# Editing a minibinder against phosphoribosyl-ATP pyrophosphatase

The target was phosphoribosyl-ATP pyrophosphatase from Azoarcus sp., or possibly one domain of it: MIDIEVLHRVAATLAERKKADPDSSYVSSLYAKGTDAICKKVAEEAAETIMAAKDKDMLHIVWEVTDLWFHSMVLLSHFGLSVDDVLAEFRRREGVSGIDEKKSRKN

The starting design was a minibinder of 70 residues: PPRPFVELLLEAAEALESGAPDAEAIVESNRRELSADYGVTPAEFERMLREARARIRATGGDLEKDMARR

A model of the two together, with the target as the first chain:
């Protein structure tokens, strides 16, 4: 079964690249260019995702969504956040307290 | 549950690129699963397989090289 631990490994790589020479990696160069460059990549990947979806191209849908997620993770990291902040917000929206309320009502 | 779409496709592409002795069997088995579980036609499979193989050759599995291709 695929698990989400790969996202933690990617997030760790993104954090390490904040300390690296901008000429040494793609991600390090994005941090050096700043917010506008990172946001441009997010917008580009969102547009590519839309085009892949309109083409019904399953492979490119996966590839472009991956690119979109990756650059969104770079944006989070640039502001001192991580994928864990997104996962925590998704968990909140799943209604953890709603689940707890159901358990307390059980018989 | 079905195996993930991209896992089936990449497994077939990687088997071909590595020259695995059982590559043809893997490709045919995974083509059947993609057809059964995802409705992938033969033409779509051939196109996607070709594209996946090309990307494997171009990036060598390097995360940043893969993301920087654009």
């Amino acid at each position: 079964m695929i698990d989400i631990e790969v996202l933690h490994r990617v997030a760790a790589t993104l954090a390490e690249r904040k300390k690296a020479d901008p000429d040494s990696s793609y991600v390090s160069s994005l941090y050096a260019k700043g917010t506008d460059a990172i946001c441009k990549k997010v917008a580009e990947e969102a547009a590519e995702t839309i085009m892949a979806a309109k083409d019904k191209d399953m492979l490119h849908i996966v590839w472009e969504v991956t690119d979109l997620w990756f650059h969104s993770m770079v944006l989070l990291s640039h502001f001192g956040l991580s994928v864990d902040d997104v996962l925590a917000e998704f968990r909140r929206r799943e209604g953890v307290s709603g689940i707890d309320e159901k358990k307390s009502r059980k018989n | 549950p079905p195996r993930p779409f991209v896992e089936l496709l990449l497994e077939a592409a990687e088997a071909l690129e590595s020259g695995a002795p059982d590559a043809e069997a893997i490709v045919e088995s995974n083509r059947r699963e993609l057809s059964a579980d995802y409705g992938v036609t033969p033409a779509e499979f051939e196109r996607m397989l070709r594209e996946a193989r090309a990307r494997i050759r171009a990036t060598g599995g390097d995360l940043e090289k893969d993301m920087a291709r654009r």

The site was mostly helical, and we can think of it as two patches. In one, binder helices 1 and 3 met the target's hydrophobic M58, L59, V62 and W63, along with its polar D57 and H60. In the other, binder helix 4 lay against target V10, Y26 and F70, beside R17 and D67.

All the structures and binding effects here were computed, and none was measured. A script chose the edits, and each candidate was made from and compared with the best design so far, which I'll call the baseline.

1. We begin in binder helix 4 with M67A, which was predicted to strengthen binding. The methionine had rested against target Y26, D67 and F70. Alanine kept both aromatic neighbours but no longer reached the aspartate, and binder L63 gained contact with target T13. Perhaps removing a long nonpolar side chain from beside a charge let the helix settle more comfortably. This candidate became the baseline.

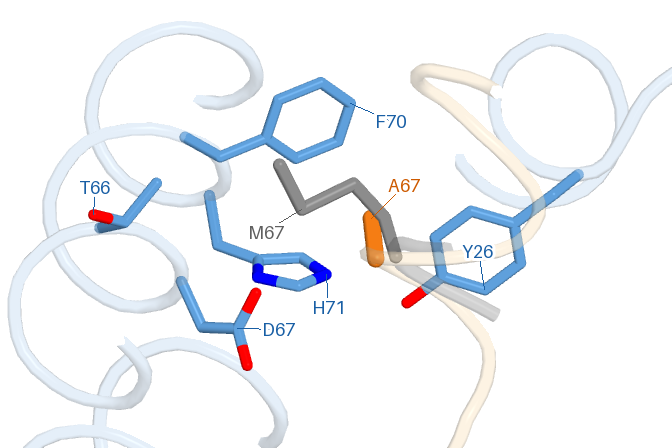
Binder edit M67A, with the old side chain in gray, the new one in orange, and target Y26, T66, D67, F70 and H71 in blue. Only one of the repeated predictions is pictured each time, with dashes for its possible hydrogen bonds; a bond that most other predictions lack is treated as absent in the text.

2. A25E in binder helix 2, paired with A67P in helix 4, was predicted to weaken binding greatly. The complex could not be modelled reliably. Binder A25 had had no lasting target contact, whereas A67 had touched target Y26 and F70. Proline tends to disrupt helices, which makes it the natural suspect, but the two edits were not separated.

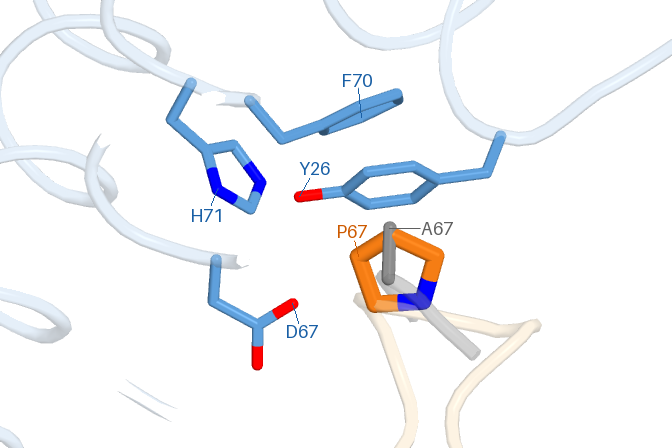
Binder edit A67P, with target Y26, D67, F70 and H71.

3. In binder helix 3, E51Q was predicted to weaken binding. The glutamate had sat near another negative charge, target D57, while hydrogen bonding to target H60. Glutamine removed the repulsion but lost the hydrogen bond, and simply lay against target W63. Binder Y38 also settled against target M58. Whatever relief came from removing the charge was apparently worth less than what glutamate had offered.

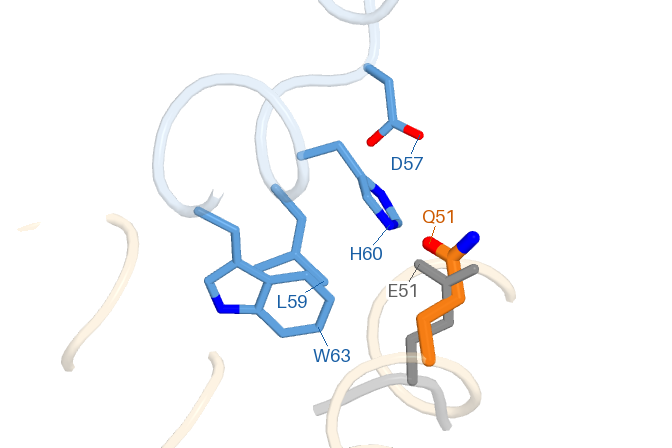
Binder edit E51Q among target D57, L59, H60 and W63.

4. One turn back along that helix, R47K left predicted binding about the same. Arginine had formed a salt bridge with target D57, which the shorter lysine only grazed, and the hydrogen bond from binder E51 to target H60 also disappeared. So neither contact seemed indispensable, and a positive charge in the neighbourhood may have been enough. The baseline kept its arginine.

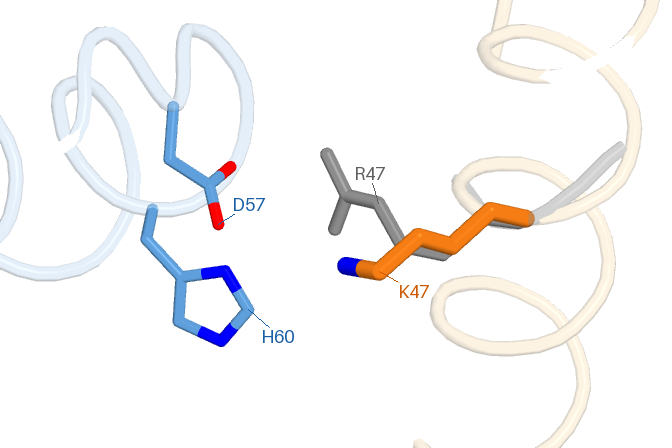
Binder edit R47K beside target D57 and H60.

5. For R47E in binder helix 3 together with A68L in helix 4, the prediction was much weaker binding. No dependable arrangement of the two proteins emerged, so we have only the old contacts to go on. One edit reversed the charge facing target D57, and the other added bulk where alanine had met target Y26. Either could have contributed.

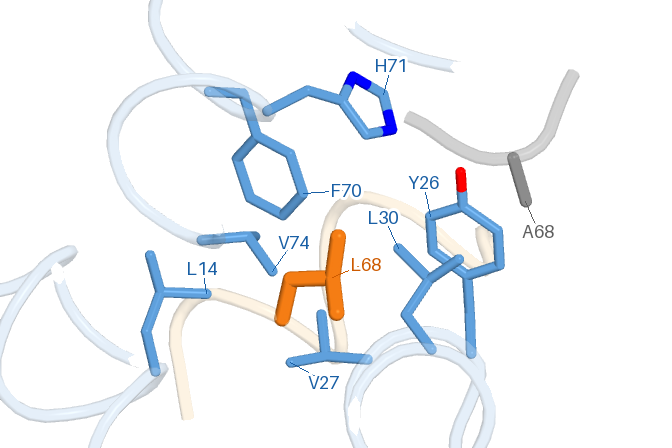
Binder edit A68L, laid onto the earlier design's pose, with target residues including Y26, V27, L30 and F70.

6. F5Y in binder helix 1 and V40M in a loop were together predicted to weaken binding sharply. Tyrosine touched target M58 and L59, as phenylalanine had. Binder position 40 lost its faint contact with target M58, while binder Y38 leaned onto that residue. These small shifts do not explain so large a loss. Placing a hydroxyl against a hydrophobic patch may have been costly, though the tyrosine was not tested alone.

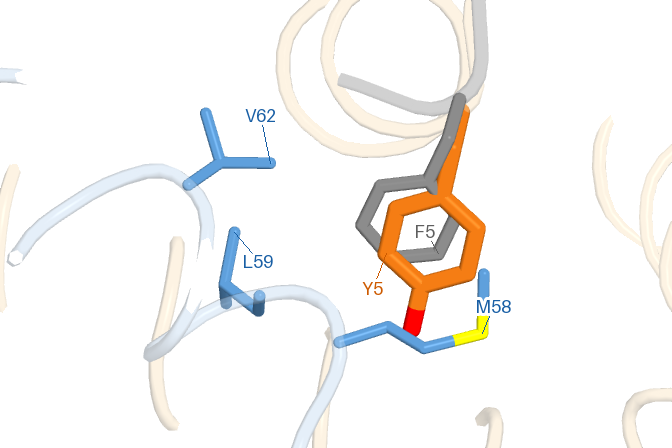
Binder edit F5Y, with target M58, L59 and V62.

7. On its own, R47E was predicted to weaken binding. The salt bridge to target D57 vanished, and the glutamate found no stable partner, as we might expect of one acid facing another. Binder E51 also lost its hydrogen bond to target H60, although binder Y38 gained contact with target M58. Lysine had given up the same bonds without penalty, which points to the charge. The loss was smaller than in candidate 5, suggesting that A68L had added harm there.

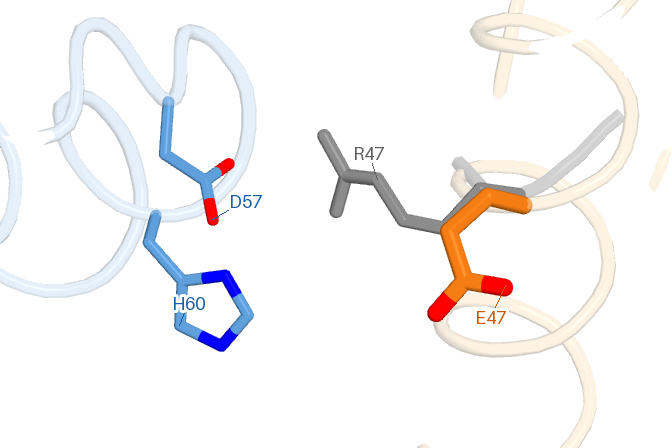
Binder edit R47E beside target D57 and H60.

8. Further along binder helix 3, R55L was predicted to weaken binding severely. Arginine had lain against target W63, and with leucine the binder could not be placed with any certainty. Arginine's long chain and flat, positive tip suit a tryptophan ring, and a short, branched side chain probably could not stand in for them.

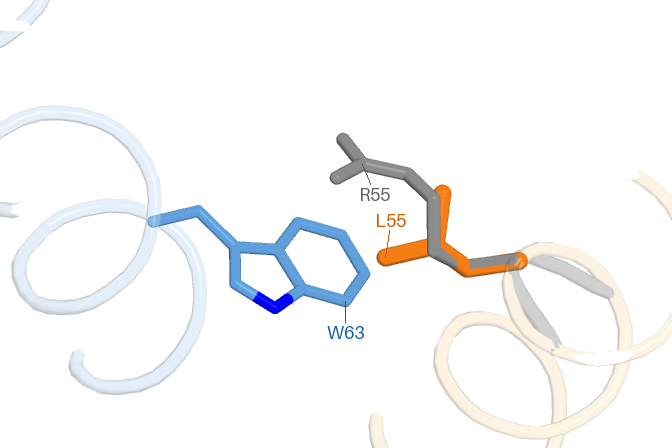
Binder edit R55L, laid onto the earlier design's pose, with target W63.

9. Predicted binding weakened with the combination of F5L in binder helix 1 and T59S in helix 3. Leucine still met target M58 and L59, and binder position 59 had no regular contact before or after, so the contacts offer little explanation. Leucine may have covered the patch less fully than a ring, or serine may have affected the binder's own fold.

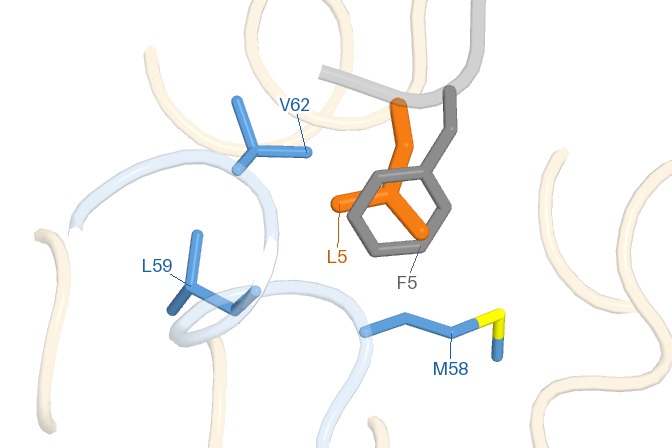
Binder edit F5L, with target M58, L59 and V62.

10. Y38F, in binder helix 2, was predicted to strengthen binding. Both rings only brushed target M58, so no new contact accounts for the gain. The sole chemical difference was the missing hydroxyl, and a less polar ring may have been more at home at the edge of a hydrophobic patch. Y38F joined M67A in the baseline.

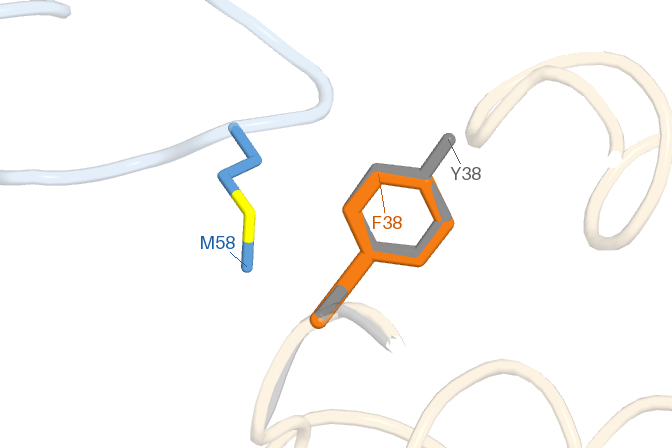
Binder edit Y38F near target M58.

11. The pair of V6M in binder helix 1 and M48Y in helix 3 was predicted to strengthen binding. Valine had touched only target V62, while the longer, flexible methionine reached L59 and W63 as well. Tyrosine kept position 48's contact with target L59 and added a hydrogen bond to the backbone of target M58. Binder E51 also no longer sat close to target D57. Either edit could plausibly have helped, and both were carried into the baseline.

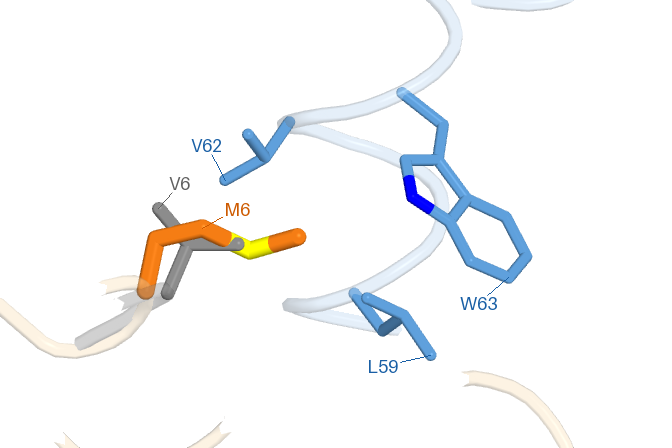
Binder edit V6M among target L59, V62 and W63.

12. Back in binder helix 3, E51I was predicted to weaken binding by a wide margin. Glutamate had hydrogen bonded to target H60 and rested on W63. Isoleucine touched both, and target L59 too, but its side chain could form no hydrogen bond. Extra nonpolar contact was seemingly a poor trade here.

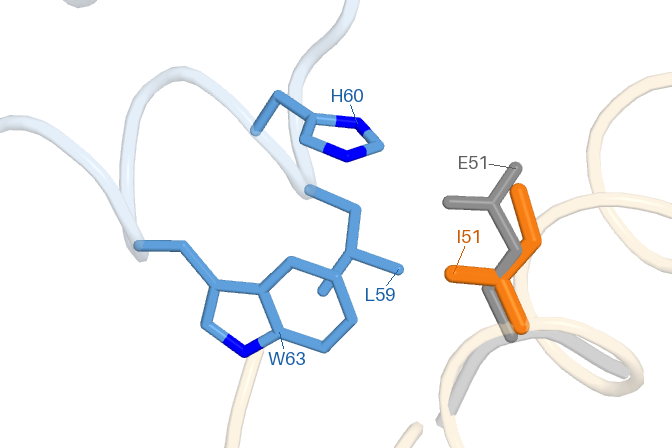
Binder edit E51I, with target L59, H60 and W63.

13. With E64Q in binder helix 4, binding was predicted to weaken greatly. Glutamate had made a salt bridge with target R17 and hydrogen bonds to target S25 and the backbone of Y26 and V27. Glutamine merely skimmed target T13 and R17. Binder E7 and L63 lost their respective contacts with target I2 and T13, and binder E51 again approached target D57. A new salt bridge from binder R70 to target D67 did not compensate. Since the two side chains are nearly the same size, the network probably depended on the carboxylate.

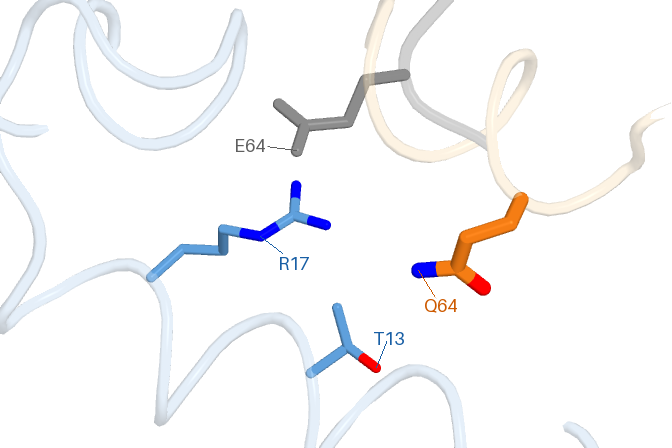
Binder edit E64Q, with the old binder laid onto the new pose, beside target T13 and R17.

14. E51Y, in binder helix 3, was predicted to weaken binding. The ring spread across target L59, H60 and W63, but the hydrogen bond to H60 was gone. So were the salt bridge from binder R47 to target D57 and the contact between binder E7 and target I2. The bulkier residue may have unsettled the interface beyond its own position.

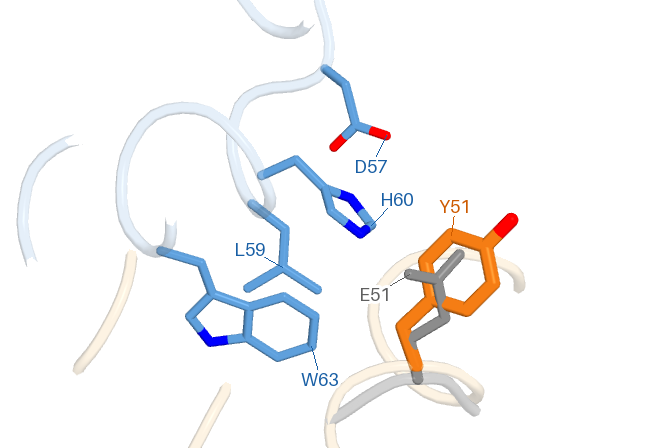
Binder edit E51Y among target D57, L59, H60 and W63.

15. At the same binder position, E51V gave a prediction of weaker binding. Valine reached only target L59, giving up both the hydrogen bond to H60 and the contact with W63. Amide, aromatic and branched nonpolar replacements had now all fallen short, suggesting that glutamate's combination of reach and charge suited this spot.

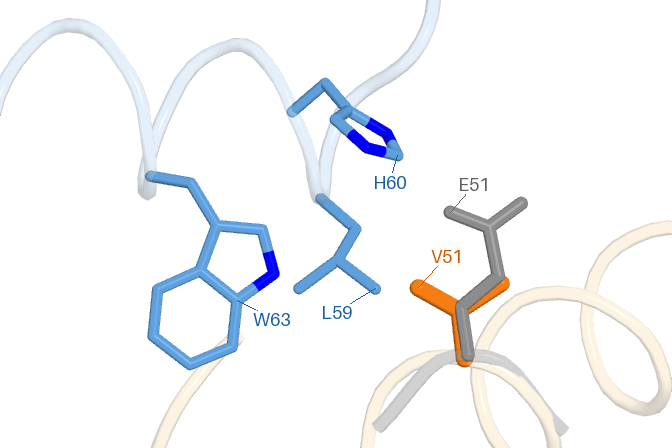
Binder edit E51V, with target L59, H60 and W63.

16. F5V in binder helix 1, combined with A68Y in helix 4, was predicted to weaken binding drastically. Valine lost the ring's hold on target M58 and L59, and binder E7 and L9 came away from target I2 and L59, respectively. Tyrosine touched target Y26, as alanine had. The pattern suggests that helix 1 had loosened, although the added bulk in helix 4 may have shared the blame.

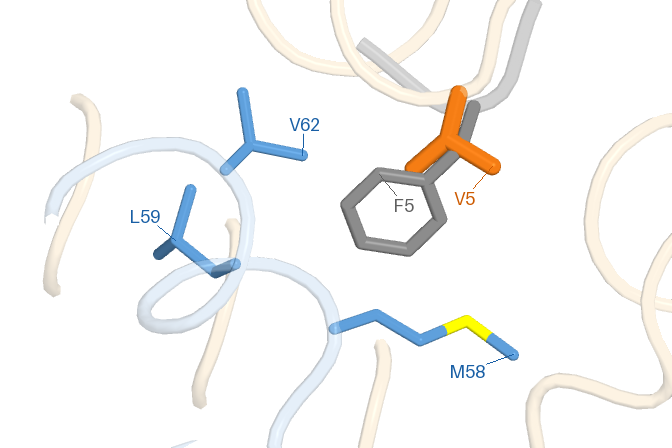
Binder edit F5V, with target M58, L59 and V62.

17. Binding was predicted to weaken with L9F in binder helix 1. Leucine had nestled against target L59, whereas phenylalanine, despite its size, kept no consistent target contact. Binder E51 moved close to the like charge of target D57, and binder R70 gained a salt bridge with target E45. The rigid ring may not have fitted the space that leucine had filled.

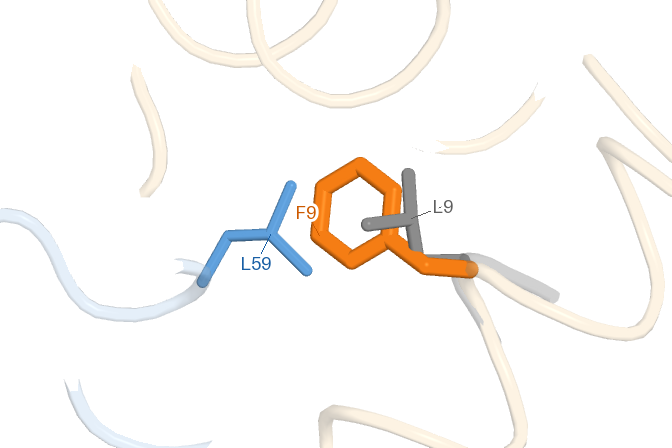
Binder edit L9F near target L59.

18. F5I, also in binder helix 1, was predicted to weaken binding. Isoleucine held on to target M58 but lost L59, and a new contact between binder R70 and target E48 did not make up for it. Because this edit came alone, it gave more direct support to the idea that phenylalanine's broad ring was useful for spanning both hydrophobic residues.

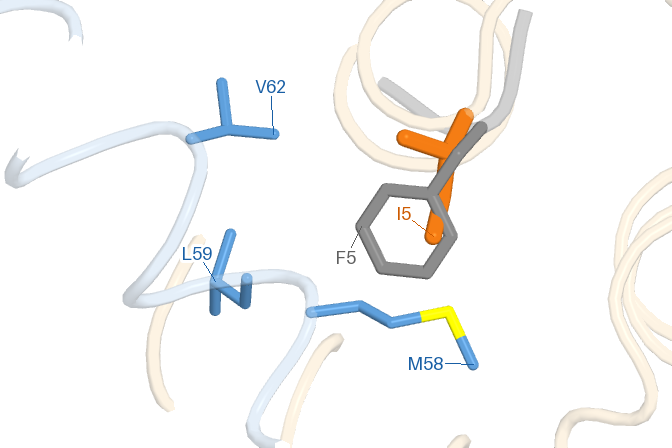
Binder edit F5I, with target M58, L59 and V62.

The best design overall was candidate 11, carrying V6M, Y38F, M48Y and M67A: PPRPFMELLLEAAEALESGAPDAEAIVESNRRELSADFGVTPAEFERYLREARARIRATGGDLEKDAARR

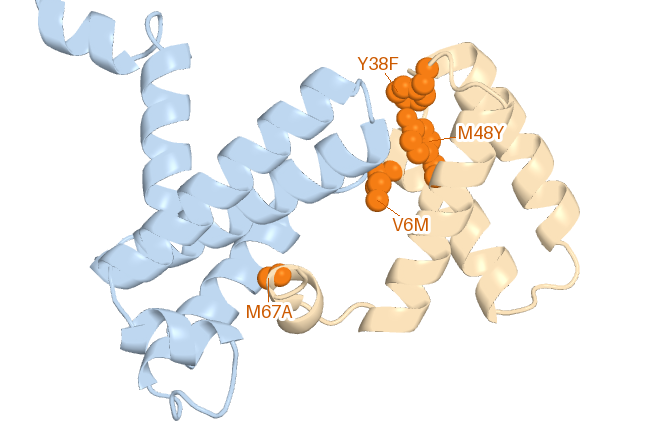
The whole final complex, with the target in pale blue, the binder in pale orange and the side chains that differ from the start as orange spheres.

This design was predicted to bind far more strongly than the starting one, and its interface was modelled with confidence. So what did this target want from a binder?

Around target M58, L59, V62 and W63, the predictions favored well-fitted hydrophobic side chains: phenylalanine at binder positions 5 and 38, and leucine at 9. They also favored, as a pair, a long methionine at 6 and a tyrosine at 48 that could hydrogen bond to the target backbone. Alongside these, they preferred a positive charge at binder 47 facing target D57, glutamate at 51 by target H60, and arginine at 55 against target W63.

On binder helix 4, the predictions favored glutamate at 64, tying target R17 to the stretch from S25 to V27. The best design surrounded it with leucine at 63, against target V10, T13 and F70, and small alanines at 67 and 68, against target Y26.

As for what to avoid in the binder, the predictions went against neutralizing 51 or 64, putting hydrophobic replacements at 51 or 55, reversing the charge at 47, shrinking 5 or putting a ring at 9. Tyrosine at 5, proline at 67 and bulk at 68 also looked unfavorable, though that evidence came only from paired edits.